# Nanobody variants against a Flavobacteriales exonuclease domain-containing protein

The target is an exonuclease domain-containing protein from Flavobacteriales.

Target sequence: MYDKNKIVILDLEATCWEQNSSYQRSLSEIIEIGVCVLDINTGGITQNEGILVKPFKSEVSAFCTELTTLTQEMLDTKGVTLSEACMILREEYKTETLVWASYGEYDKKMLENQCRKWSILYPMNDNHINVKKELSKISMKSMGMERALKYIGIKLDGTHHRGVDDARNIAKILYWLVNNSKSDVNTMINEK

Starting nanobody, numbered sequentially: QVQLVESGGGLVQPGGSLRLSCAASGFLFFFADMTWVRQAPGKGPEWIATIGRTGRTTYADSTKGRFTISRDNAKNTLYLQMTSLKPEDTALYYCARESRGGTGPGDFAYRGPGTQVTVSS

This is the structural model for those sequences.
Amino acid sequence: MYDKNKIVILDLEATCWEQNSSYQRSLSEIIEIGVCVLDINTGGITQNEGILVKPFKSEVSAFCTELTTLTQEMLDTKGVTLSEACMILREEYKTETLVWASYGEYDKKMLENQCRKWSILYPMNDNHINVKKELSKISMKSMGMERALKYIGIKLDGTHHRGVDDARNIAKILYWLVNNSKSDVNTMINEK
Amino acid sequence: QVQLVESGGGLVQPGGSLRLSCAASGFLFFFADMTWVRQAPGKGPEWIATIGRTGRTTYADSTKGRFTISRDNAKNTLYLQMTSLKPEDTALYYCARESRGGTGPGDFAYRGPGTQVTVSS
């Protein structure tokens, strides 16, 4: 029996380049799936990991390493395939049944597109919370994650642009929203 | 949810051998990097060996050549074969699943309760 008060938080990092043309964005591949589990009653954060993913075709550029701290060597030695990462999400994080969240829509769309492109079974269910959108209802403006933390008075924990750390910080923002918003979790799911 | 349970410890004479086992559940074992750590009384934890999901192994200098780490993915079990045991090998031995690329706070690094190894005449 799964815990109905648990929400999976996901944050993706992908290969990127200093010139961010539409062509280069089309070549981008997932290299880290940051993930954790938030208990909405206690604020406890568990299973916080960065699943390193070896891209199919693109390579980690010097710019990408500067931004994310991820190196080609890290991915070559500890990275799994995207298919294997999706299996970890399904089996260890119960992502086919638990409500899940990300900061914005990009991560949802990126994972969908990459799974489609590489013919991989999409691991996430339809019950999604866009934390960025929910925060904007209170702040009355759209903010990146780092500014959002400052807005709610929480210090950034760890390294920004590492999926493992960003997922944990997003979980803190979501917990703040649960305690400071008039919306409950059910109204946040797939909010337009 | 993650569970690691060590066994195979005990009392052994100097020069003896022991094989430790670590039964794993609650995660996909064959995708995990696994580690043995020991902690002697009054000392900090000491890394002993790591085995990656591909079978690649690394060892601490203090135990290299005497200890062998291995895994059986079909049984979700990690092993440490110890030989030529010395009194200074006396410690609590525990296995751990390595974090998948992150080092953030919380319980994302998991270890078992350990099994005691005592090397004494």

All structures and shifts in binding described here are computed predictions, unconfirmed by measurement.

## Gly101→Arg

The backbone of Gly101, in the binder's CDR3 loop, hydrogen-bonds to target Arg162. Does arginine here make the binder less effective?

Result: Yes, predicted binding weakens. Arg101 keeps that bond and rests against target Val164, but lies near target Arg168. Charge repulsion or the loss of glycine's flexibility may be responsible.

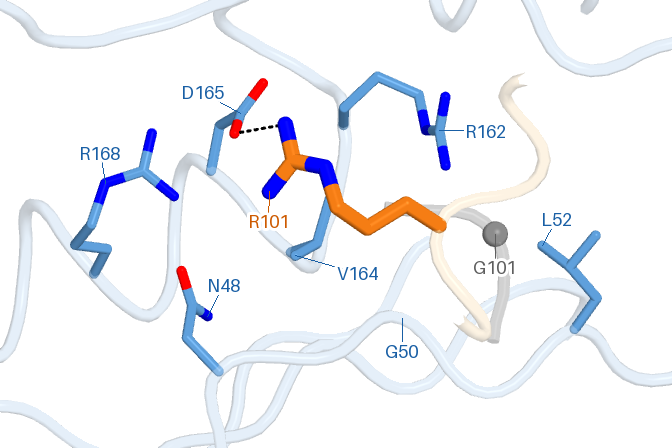
Gly101→Arg, with the old residue gray, the new one orange, and target residues including Arg162, Val164 and Arg168 blue. Each close-up shows one of several predicted models, with close polar atoms joined by dashes; some don't hold up in repeat predictions, and the text doesn't count them.

## Arg97→Asn

Arg97 in CDR3 forms a salt bridge with target Glu49. Does a change to asparagine do anything to binding?

Result: Yes, it greatly weakens predicted binding. The candidate has no reliable bound structure, plausibly because short, neutral asparagine cannot replace the charge pair.

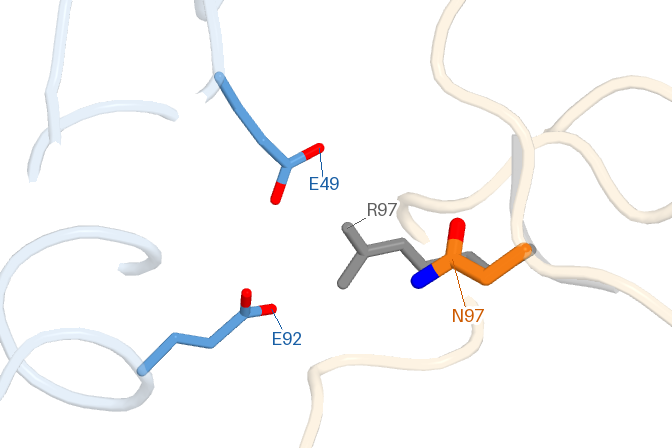
Arg97→Asn laid onto the working design's pose, beside target Glu49 and Glu92.

## Arg53→His

Arg53 in CDR2 hydrogen-bonds to the target's Gly79 backbone and lies against its Val80. True or false: histidine would cost some binding.

Result: False; the predicted gain is large, and this becomes the working design. His53 keeps both contacts and adds packing against target Lys78. A compact, mostly neutral ring probably suits that lysine better than another positive charge.

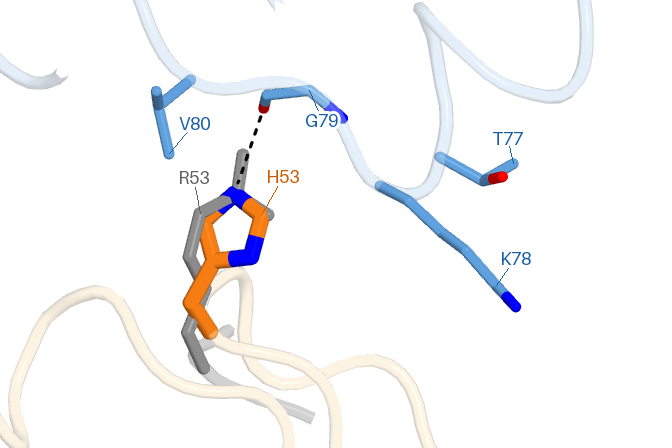
Arg53→His beside target Lys78, Gly79 and Val80.

## Glu98→Lys

In the working design, CDR3's Glu98 only grazes target Glu49 and Lys78. Does lysine make the binder less effective?

Result: Yes, it is expected to bind less well. Lys98 finds no lasting partner. Glu98 pairs with target Lys78 in the starting design, so reversing the charge may turn attraction into repulsion.

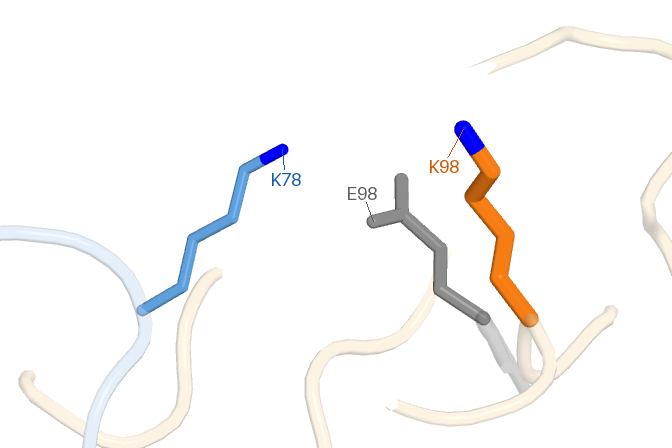
Glu98→Lys near target Lys78.

## Gly101→Tyr

Binder Gly101 now makes backbone hydrogen bonds with target Gly50 and Arg162. Does tyrosine affect binding at all?

Result: Yes, modelled binding drops sharply. Tyr101 meets target Glu49 and Val164 and keeps the Gly50 bond, but loses the Arg162 bond. Binder Arg100 also loses its Gly50 bond and Glu49 packing, suggesting that the loop shifts.

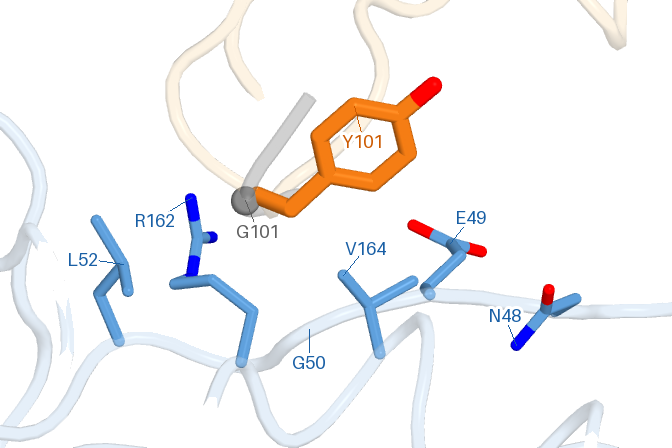
Gly101→Tyr among target Glu49, Gly50, Arg162 and Val164.

## Arg97→Phe

Binder Arg97 now forms salt bridges with both target Glu49 and Glu92. True or false: phenylalanine would cost some binding.

Result: True, and the predicted loss is large. No dependable placement on the target emerges. A bulky neutral residue fares poorly, as the smaller asparagine does, which points to a need for positive charge.

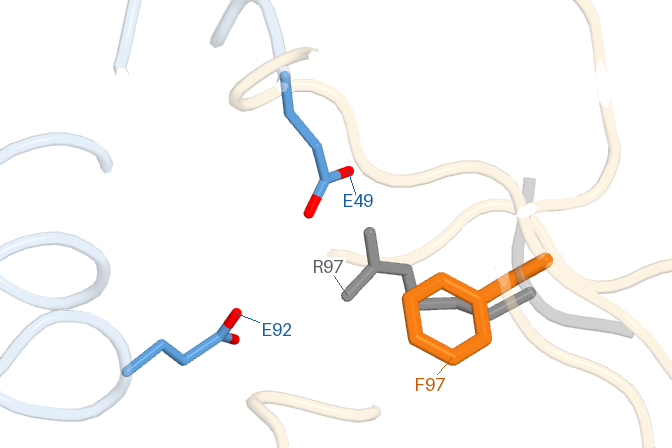
Arg97→Phe laid onto the working design's pose, beside target Glu49 and Glu92.

## Ser99→Arg

Ser99 in CDR3 makes only faint contact with target Asn48 and Glu49. Does arginine render the binder less effective?

Result: No, it is predicted to be more effective, and the change is kept. Arg99 hydrogen-bonds to the target's Asn48 backbone and lies against its Glu49. Greater reach, with a positive charge near an acidic residue, probably helps.

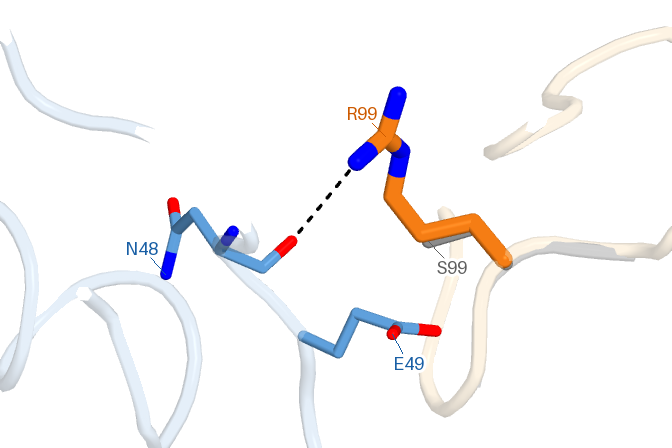
Ser99→Arg beside target Asn48 and Glu49.

## Gly101→Ile

Binder Gly101 holds target Gly50 and Arg162 through its backbone alone. Does isoleucine make any difference?

Result: Yes, computed binding is much weaker. Ile101 loses both hydrogen bonds and merely brushes target Gly50, Leu52 and Arg162. Its branched side chain may keep the backbone from approaching closely.

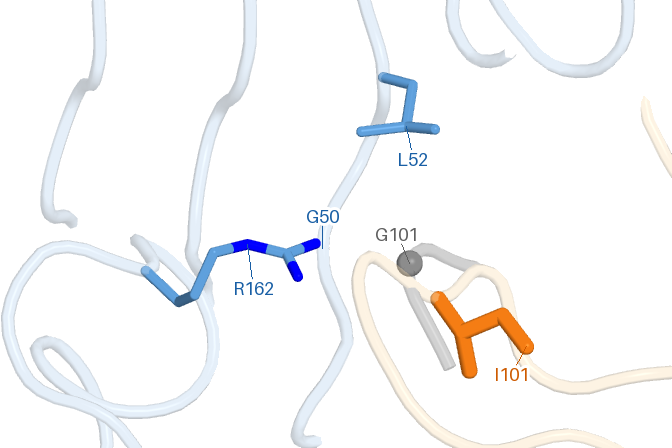
Gly101→Ile near target Gly50, Leu52 and Arg162.

## Gly101→Ser

Serine adds a small polar side chain where binder Gly101 bonds to target Gly50 and Arg162. True or false: this would cost some binding.

Result: True; predicted binding falls steeply. Ser101 gains contacts with target Gly50 but drops the Arg162 bond. Binder Arg100 loses its own Gly50 bond, and binder Arg99 its packing against target Glu49. Even a small side chain appears to unsettle the loop.

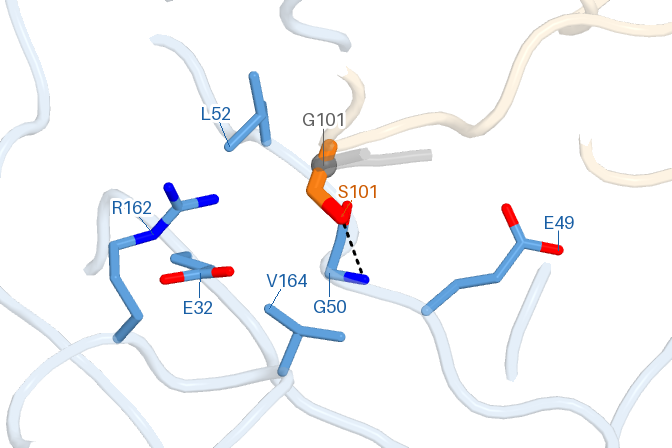
Gly101→Ser near target Glu49, Gly50 and Arg162.

## Gly101→Lys

Lysine puts a long, flexible side chain in place of binder Gly101, which bonds to target Gly50 and Arg162. Is the binder less effective for it?

Result: Yes, far less, according to the prediction. Both bonds vanish, leaving glancing contacts with target Gly50, Leu52, Met74, Arg162 and Val164. A flexible side chain seems no substitute for glycine's close fit.

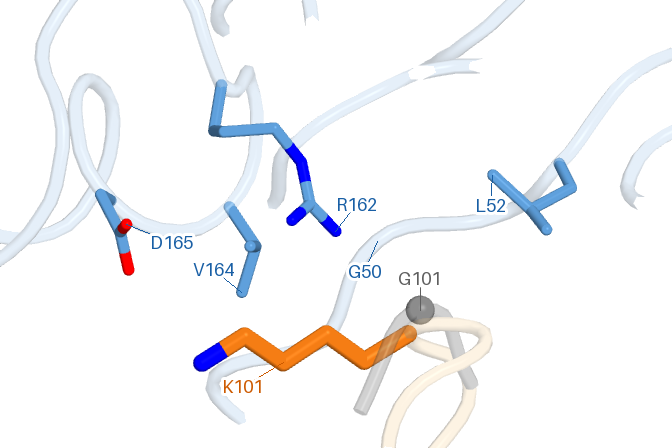
Gly101→Lys near target Gly50, Leu52, Arg162 and Val164.

## Phe27→His

Phe27 in CDR1 rests against target Glu92. Does histidine do anything to binding?

Result: Yes, it weakens predicted binding. His27 still meets Glu92, while binder Arg99 loses its packing against target Glu49. The local contacts offer no clear explanation.

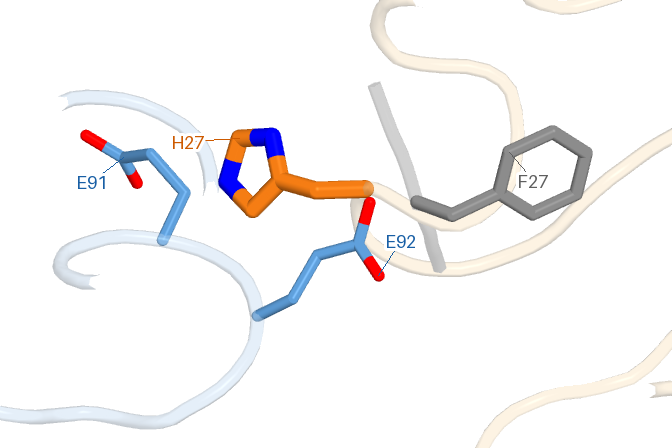
Phe27→His beside target Glu91 and Glu92.

## Leu28→Arg

Leu28 in CDR1 sits against Met87, Ile88 and Glu91 of a target helix, and its backbone bonds to target Glu92. True or false: arginine would cost some binding.

Result: True, modelled binding declines. Arg28 keeps the backbone bond and gains a salt bridge to Glu91, but leaves Met87 and Ile88. A salt bridge between binder Glu98 and target Lys78 also disappears. These losses probably outweigh the new charge pair.

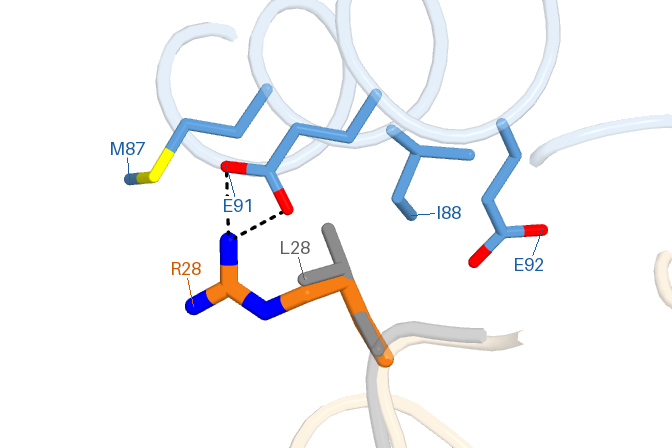
Leu28→Arg beside target Met87, Ile88, Glu91 and Glu92.

## Phe31→Leu

Phe31 in CDR1 contacts Glu84, Met87 and Ile88 on the same target helix. Does leucine make the binder less effective?

Result: No, predicted binding improves, and the change joins the working design. Leu31 retains Glu84 and Ile88, while binder Phe30 takes up the contact with Met87. The smaller hydrophobic residue may let the loop settle more snugly.

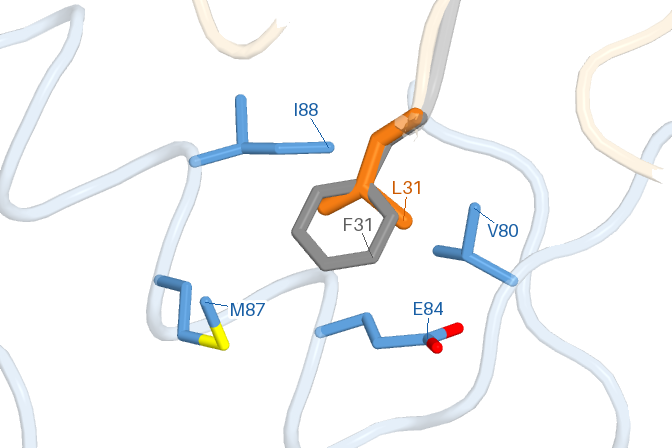
Phe31→Leu beside target Glu84, Met87 and Ile88.

## Arg100→Leu

Arg100 in CDR3 lies against target Glu49, Ile51 and Ile88, forms salt bridges with Glu49 and Glu92, and bonds through its backbone to Glu49 and Gly50. Does leucine alter binding at all?

Result: Yes, it is expected to weaken binding greatly. Leu100 preserves the packing and backbone bonds, so the missing salt bridges are the likely cause.

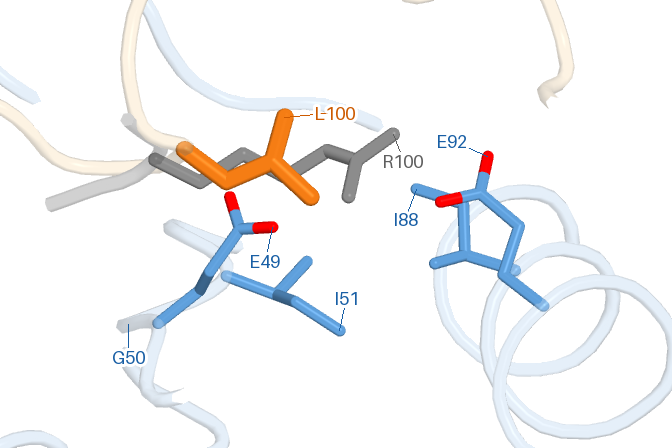
Arg100→Leu among target Glu49, Ile51, Ile88 and Glu92.

## His53→Glu

Binder His53 nestles against target Lys78 and Val80 and bonds to the Gly79 backbone. True or false: glutamate would cost some binding.

Result: True, a loss is predicted. Glu53 only skims those three residues and forms no salt bridge with Lys78. This target loop may prefer packing and a hydrogen-bond donor to an opposite charge.

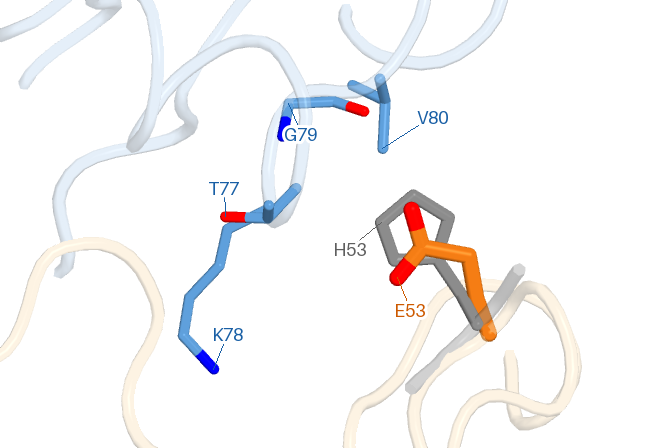
His53→Glu beside target Lys78, Gly79 and Val80.

## Gly101→Val

Valine brings a short, branched side chain to binder position 101, where glycine bonds to target Gly50 and Arg162. Does it render the binder less effective?

Result: Yes, computed binding is far weaker. Val101 keeps the Gly50 bond and presses against target Gly50 and Leu52, but loses the Arg162 bond. Binder Arg100 gives up its Gly50 bond and its contact with target Ile51, again suggesting a displaced loop.

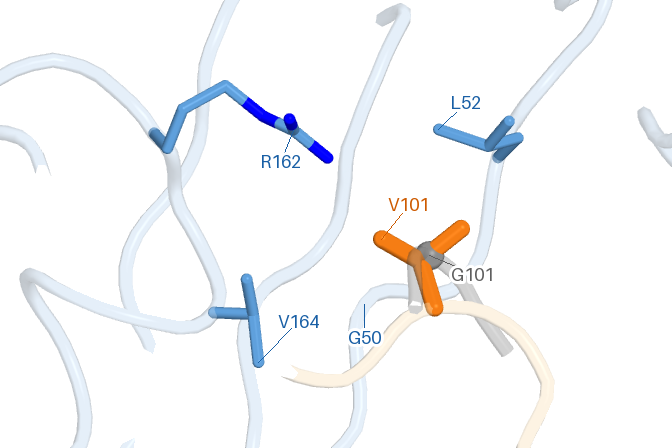
Gly101→Val near target Gly50, Leu52 and Arg162.

## Tyr110→Gly

Tyr110 in CDR3 just reaches target Gln47. Does a change to glycine do anything to binding?

Result: Not really; the prediction is about neutral, and the working design keeps tyrosine. Gly110 has no persistent target contact, and the ring apparently contributes little.

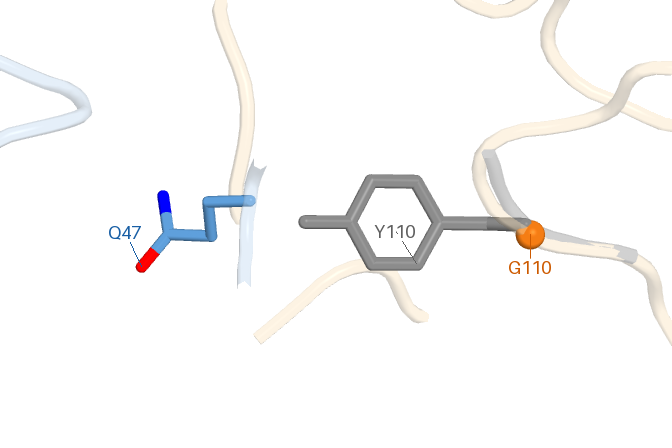
Tyr110→Gly near target Gln47.

## Leu28→Ile

Binder Leu28 lies against target Met87, Ile88 and Glu91, with a backbone bond to Glu92. True or false: isoleucine would cost some binding.

Result: False; predicted binding is roughly retained, though leucine stays in the working design. Ile28 keeps these contacts and adds packing against Glu92. Either hydrophobic shape seems to fit.

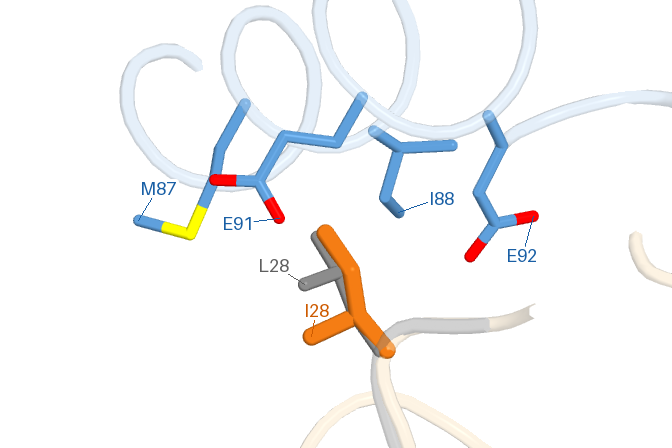
Leu28→Ile beside target Met87, Ile88, Glu91 and Glu92.

## What this target wants from a binder

The best design carries Phe31→Leu/Arg53→His/Ser99→Arg. Its interface is modelled with confidence, and it is predicted to bind far better than the starting nanobody.

Final sequence: QVQLVESGGGLVQPGGSLRLSCAASGFLFFLADMTWVRQAPGKGPEWIATIGHTGRTTYADSTKGRFTISRDNAKNTLYLQMTSLKPEDTALYYCARERRGGTGPGDFAYRGPGTQVTVSS

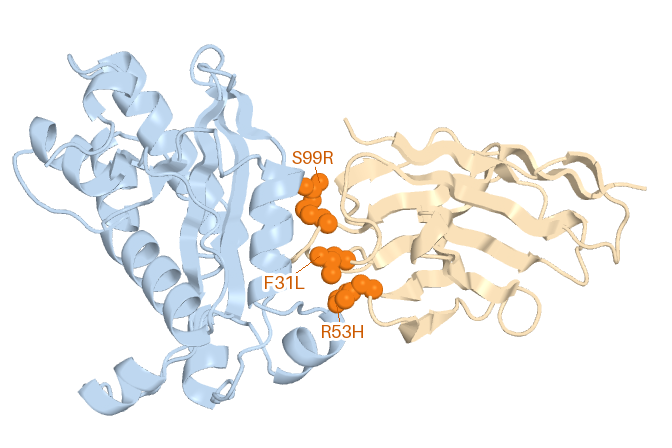
The final complex, with the target pale blue, the binder pale orange, and Phe31→Leu/Arg53→His/Ser99→Arg as orange spheres.

In CDR3, the predictions favor arginines at 97 and 100 to pair with target Glu49 and Glu92, another at 99 to reach the target's Asn48 backbone, and glutamate at 98 opposite target Lys78. Glycine is preferred at 101, probably because it lets the loop lie close to the target strand containing Gly50. Every replacement tried there lowers predicted binding.

In CDR1, they favor hydrophobic residues along the target helix: phenylalanine at 27, leucine or isoleucine at 28, and leucine at 31, with Phe30 alongside. In CDR2, histidine at 53 suits the target's Lys78 to Val80 stretch better than arginine or glutamate. The binder's Tyr110 side chain appears dispensable.

The predictions argue against neutral residues at binder positions 97 and 100, charge reversal at 98, any side chain at 101, and trading hydrophobic packing at 28 for a salt bridge.